User: How can a binder suit a site where acidic side chains, exposed aromatic rings and polar loops lie side by side? The target is a DUF4313 domain-containing protein from Roseburia, and the binder is a helical minibinder.

Target: MNEEIKVIKDDRGVEYKCLTYTSHFTGETDVAFDIQQYMNNGNMYIGLGCNEEGYLEPFADLTVNLGDTTPNYCAYVDTNNLPDAETFIADNELGTFTGFVKRSGYCEYPLYMFNPDKLRELCPDGLAMYEKNKGIVSENKQKNETR

Starting binder: NREYEAFQAIAKREAIALSDAAVEQLLRRGGTAEGRREVLGEYERAVEEHYASFRRRTEASGLSPDLVERLERAARRQVAIRQEKVVLVAEELA

Reply: It has to cover the rings while satisfying the polar groups it buries. All structures and outcomes here are computational predictions, not measurements. Each variant is compared with the parent sequence, the best design so far.

User: Does K12Q help or hurt?

Reply: It helps predicted binding. Binder Lys12, in helix 1, forms a salt bridge with target Asp61, whereas glutamine only grazes Pro58, Ala60 and Asp61. The bridge seems dispensable, though the contacts don't explain the gain. K12Q joins the parent sequence.

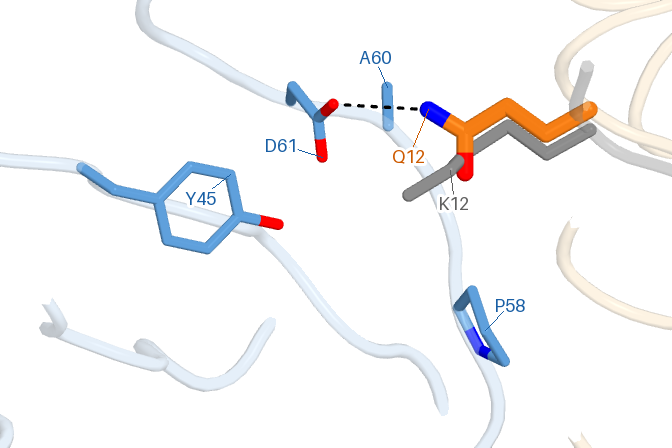
K12Q beside target Pro58, Ala60 and Asp61, with the old side chain gray, the new one orange and target residues blue. Each close-up shows one of several predicted models, with close polar atoms joined by dashes; only those that persist from model to model count as bonds in the text.

User: Tell me plainly whether E84D helps or harms binding.

Reply: It harms it, in the model. Binder Glu84, in helix 3, hydrogen-bonds to target Ser23 and His24 and rests against Phe25 and Pro83. Aspartate keeps only Ser23 and Phe25, probably because it is too short. The substitution is dropped.

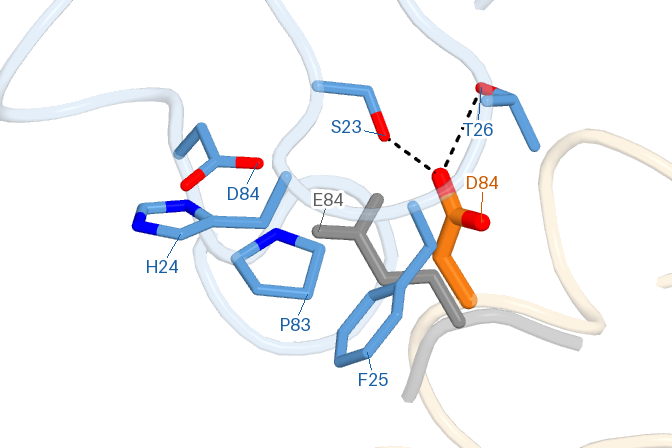
E84D with target Ser23, His24, Phe25 and Pro83.

User: How does binding shift, if at all, with V87L?

Reply: It is predicted to shift downward. Valine and leucine at this helix 3 position both lie against target Phe25, so the contacts offer no explanation. Valine stays.

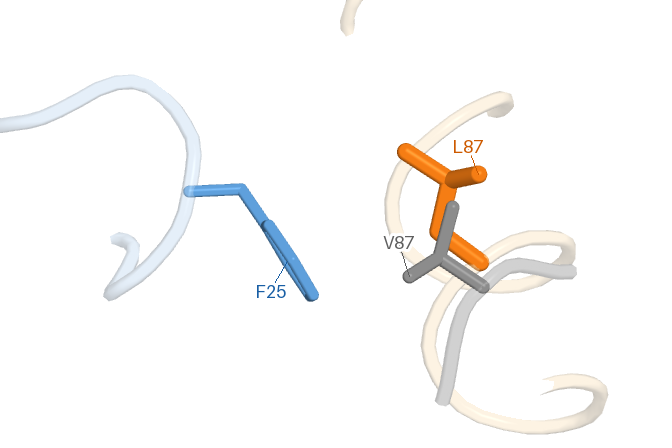
V87L beside target Phe25.

User: Do E34S, R37A and I81V together help or hurt?

Reply: They hurt greatly, with no reliable binding mode predicted. Binder Glu34 and Arg37, in helix 2, have no lasting target contact, while Ile81 in helix 3 sits on target Phe59. This variant cannot apportion the blame, and none is kept.

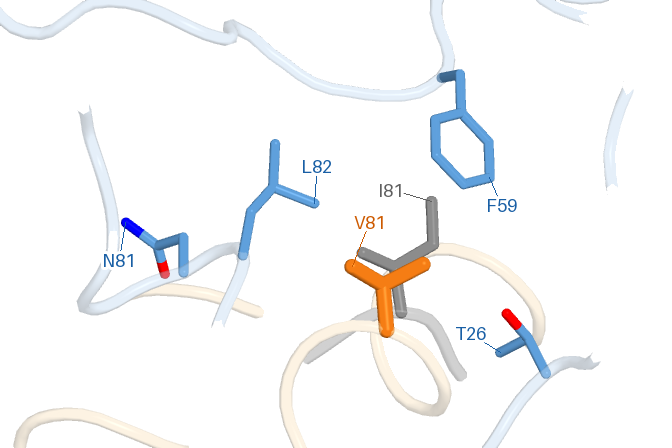
I81V among target Thr26, Phe59, Asn81 and Leu82.

User: Tell me whether I81V alone helps or harms.

Reply: It harms predicted binding severely. Valine still touches target Phe59, but with one carbon fewer it may fit less snugly in this parent sequence. Isoleucine stays.

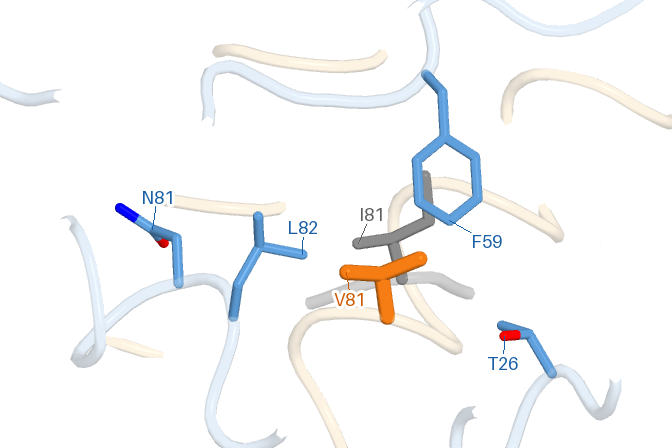
I81V alone, with target Phe59 and its neighbors.

User: Does binding shift with Q25E?

Reply: It essentially doesn't, by prediction. Neither glutamine nor glutamate at this helix 1 position engages the target steadily, which may be why the added charge matters little. The parent sequence is unchanged.

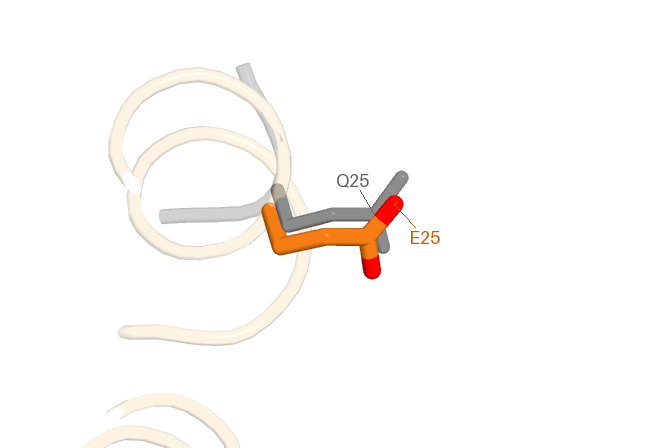
Q25E, with no target residue near enough to draw.

User: Do G41D, I81V and R82A help or hurt?

Reply: They help, in the model, and all three enter the parent sequence. Binder position 41, in helix 2, makes no steady target contact either way. Val81 keeps the contact with target Phe59, and Ala82 gives up arginine's glancing touches on Phe59, Ala60 and Asn81. Since I81V alone does badly, its effect appears to depend on its companions, but neither can be singled out.

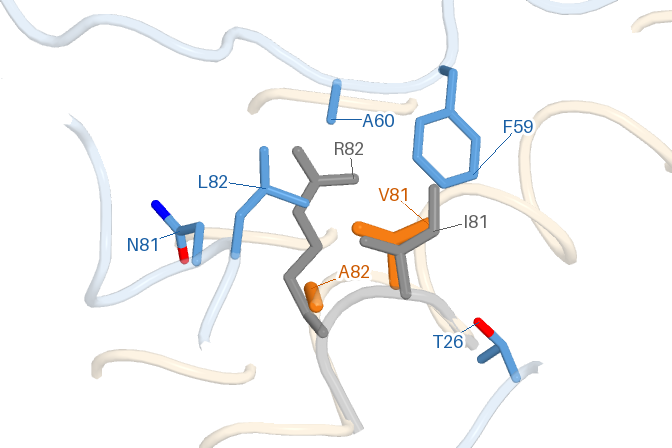
I81V and R82A near target Phe59, Ala60 and Asn81.

User: Plainly, do Q12R, V81I and E84L help or harm?

Reply: They harm predicted binding greatly and are discarded. Binder Arg12 restores a salt bridge to target Asp61, and Ile81 stays on Phe59. Leu84 keeps the packing against Phe25 and Pro83 and removes a negative charge near the target's own Asp84, but loses the hydrogen bond to Ser23. That loss may matter, though it isn't isolated.

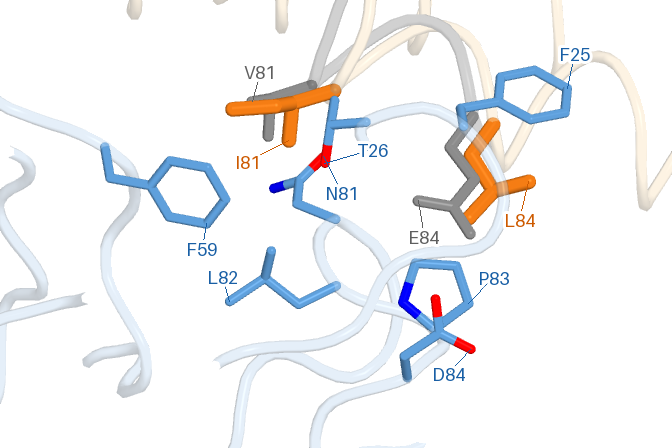
E84L and V81I with target Phe25, Phe59, Pro83 and Asp84.

User: Could you tell me how binding shifts with R70Y?

Reply: Sharply downward, with no trustworthy complex predicted. Binder Arg70, in helix 3, lies against target Tyr55 and forms a salt bridge with Glu57. Tyrosine can pack but has no positive charge, a likely handicap on this acidic patch. Arginine stays.

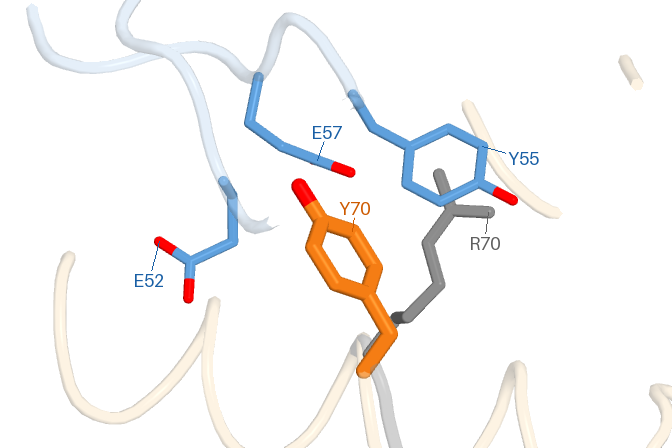
R70Y laid onto the parent's pose, by target Glu52, Tyr55 and Glu57.

User: Do Y4F, E24R and R73V help or hurt?

Reply: They hurt badly in the prediction, leaving the binder's placement uncertain. Y4F removes the helix 1 hydroxyl that bonds to target Glu57, and R73V removes a helix 3 salt bridge to Glu53. Binder Glu24 only brushes target Tyr106. Either polar loss could contribute, and nothing is retained.

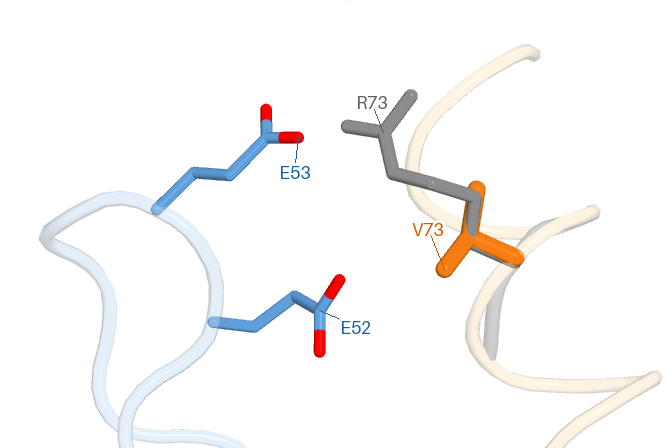
R73V laid onto the parent's pose, by target Glu52 and Glu53.

User: Tell me whether K85R helps or harms.

Reply: It harms modelled binding substantially. Binder Lys85, in helix 3, rests on target Asn80 and hydrogen-bonds to Asn81. Arginine keeps the charge and packing but bonds to Asn80 instead. This loop may suit lysine's compact tip better than a broad guanidinium group, so lysine stays.

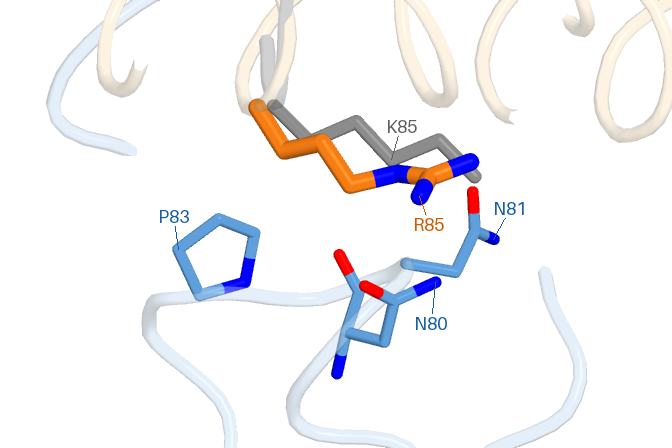
K85R with target Asn80, Asn81 and Pro83.

User: How does binding shift with V87L in the current parent sequence?

Reply: Upward, by prediction, so Leu87 is kept. It contacts target Phe25 as valine does, but nearby binder Glu84 trades its hydrogen bond to Ser23 for packing there and bonds to the backbone of His24 and Phe25. Binder Leu27 loses touch with target Tyr106. The closer fit to the loop may explain the gain, and the reversal suggests that leucine's value depends on the substitutions adopted in between.

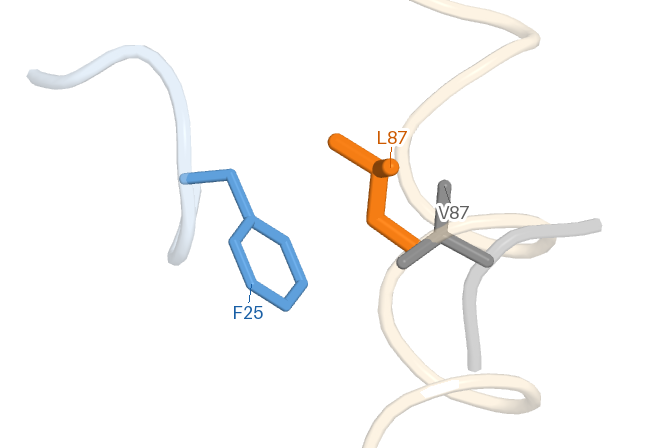
V87L next to target Phe25.

User: Do D20E, R70H and R73A help or hurt?

Reply: They hurt greatly, yielding no dependable predicted pose, and are dropped. Binder Asp20, in helix 1, only skims target Asn80 and Asn81. Mostly neutral histidine and small alanine cannot replace the arginines' salt bridges to target Glu57, Glu52 and Glu53, which is a plausible cause.

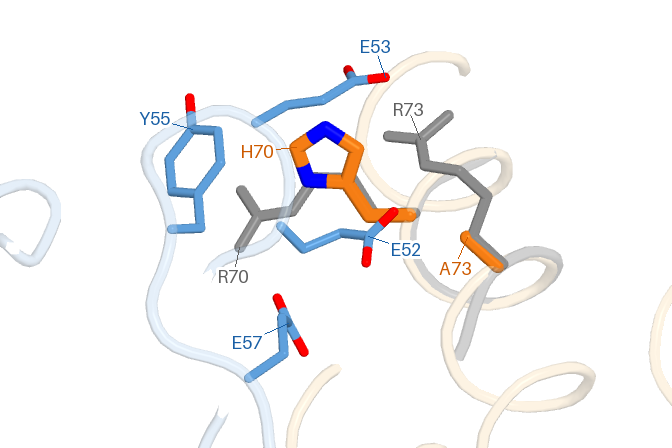
R70H and R73A laid onto the parent's pose, by target Glu52, Glu53, Tyr55 and Glu57.

User: Tell me plainly whether I16Q, R70Y and K85E help or harm.

Reply: They harm it severely, and the model finds no convincing arrangement. I16Q makes a helix 1 contact with target Asn81 polar, and K85E reverses the charge facing Asn80 and Asn81. R70Y is already damaging alone, so little can be concluded about the others. None is adopted.

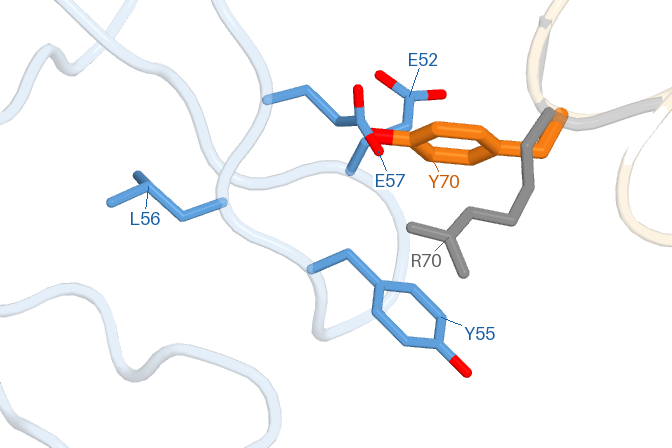
R70Y laid onto the parent's pose, near target Tyr55 and Glu57.

User: How does binding shift with Q12R, E84L and K85R?

Reply: Far downward, with no settled binding mode predicted, so the parent sequence stands. Binder Gln12 merely grazes target Ala60 and Asp61, but leucine cannot reproduce Glu84's hydrogen bonds to His24, Phe25 and Thr26. K85R, harmful alone earlier, also disturbs the partner of target Asn81. Their shares can't be separated.

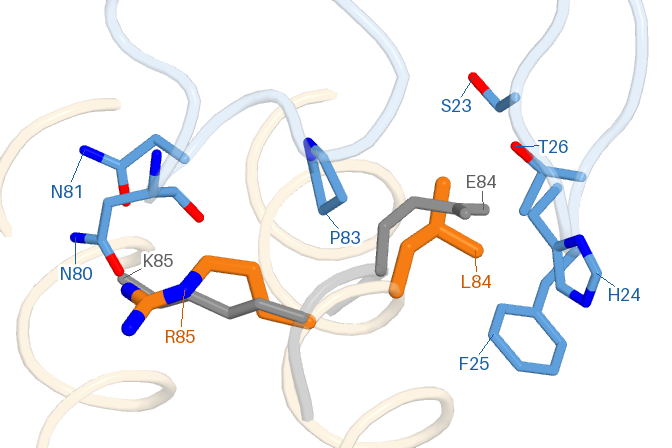
E84L and K85R laid onto the parent's pose, near target His24, Phe25, Thr26 and Asn81.

User: Do Q8L, R70Y and L87N help or hurt?

Reply: They hurt predicted binding greatly and are not kept. Binder Leu8, in helix 1, packs against target Glu57 and Pro58 but lacks glutamine's hydrogen bond to Glu57. Tyr70 touches Glu53 and Tyr55 and replaces the Glu57 salt bridge with a hydrogen bond, while Asn87 lets go of Phe25. The binder also moves, separating its Tyr4, Ile16 and Arg77 from target Glu57, Asn81 and Cys50, respectively. The damage is probably shared.

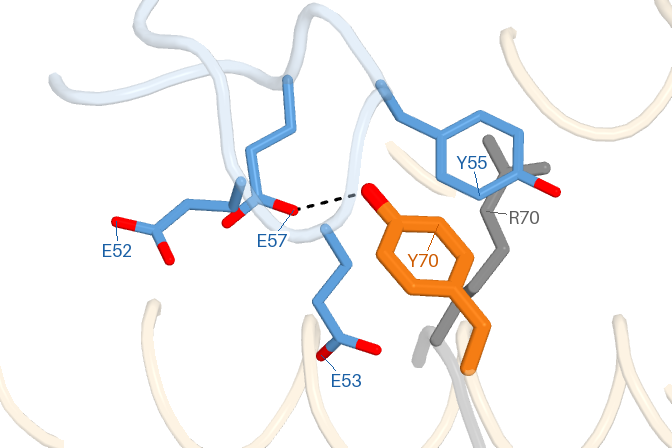
R70Y with target Glu52, Glu53, Tyr55 and Glu57.

User: Which design is best overall, and what does this target want?

Reply: The best carries K12Q, G41D, I81V, R82A and V87L. It is predicted to bind far better than the start, with a confidently modelled interface.

Final binder: NREYEAFQAIAQREAIALSDAAVEQLLRRGGTAEGRREVLDEYERAVEEHYASFRRRTEASGLSPDLVERLERAARRQVAVAQEKVLLVAEELA

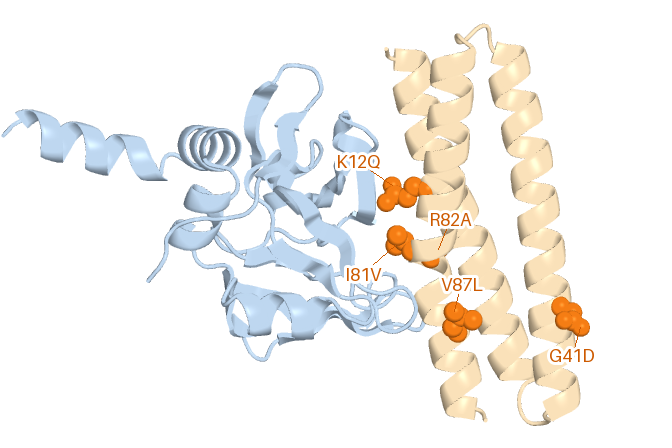
The final complex, with the target pale blue, the binder pale orange and side chains that differ from the start as orange spheres.

The predictions favor a helix 3 that presents Arg70, Arg73 and Arg77 to the target's acidic Glu52, Glu53 and Glu57, although only Arg70 is tested alone. Binder Tyr4 and Gln8 add hydrogen bonds to Glu57, and Gln78 bonds to the backbone of Pro58 and Phe59. The target's loops prefer the reach of glutamate at binder position 84 and lysine at 85.

Nonpolar binder side chains cover the rings: Val81 on target Phe59, Leu87 on Phe25 and Leu88 on Pro83. The best size at 81 and 87 depends on the surrounding sequence. The predictions argue against removing the arginines' charge, shortening Glu84 or making it nonpolar, swapping Lys85 for arginine, and assuming that a salt bridge to target Asp61 is worth keeping.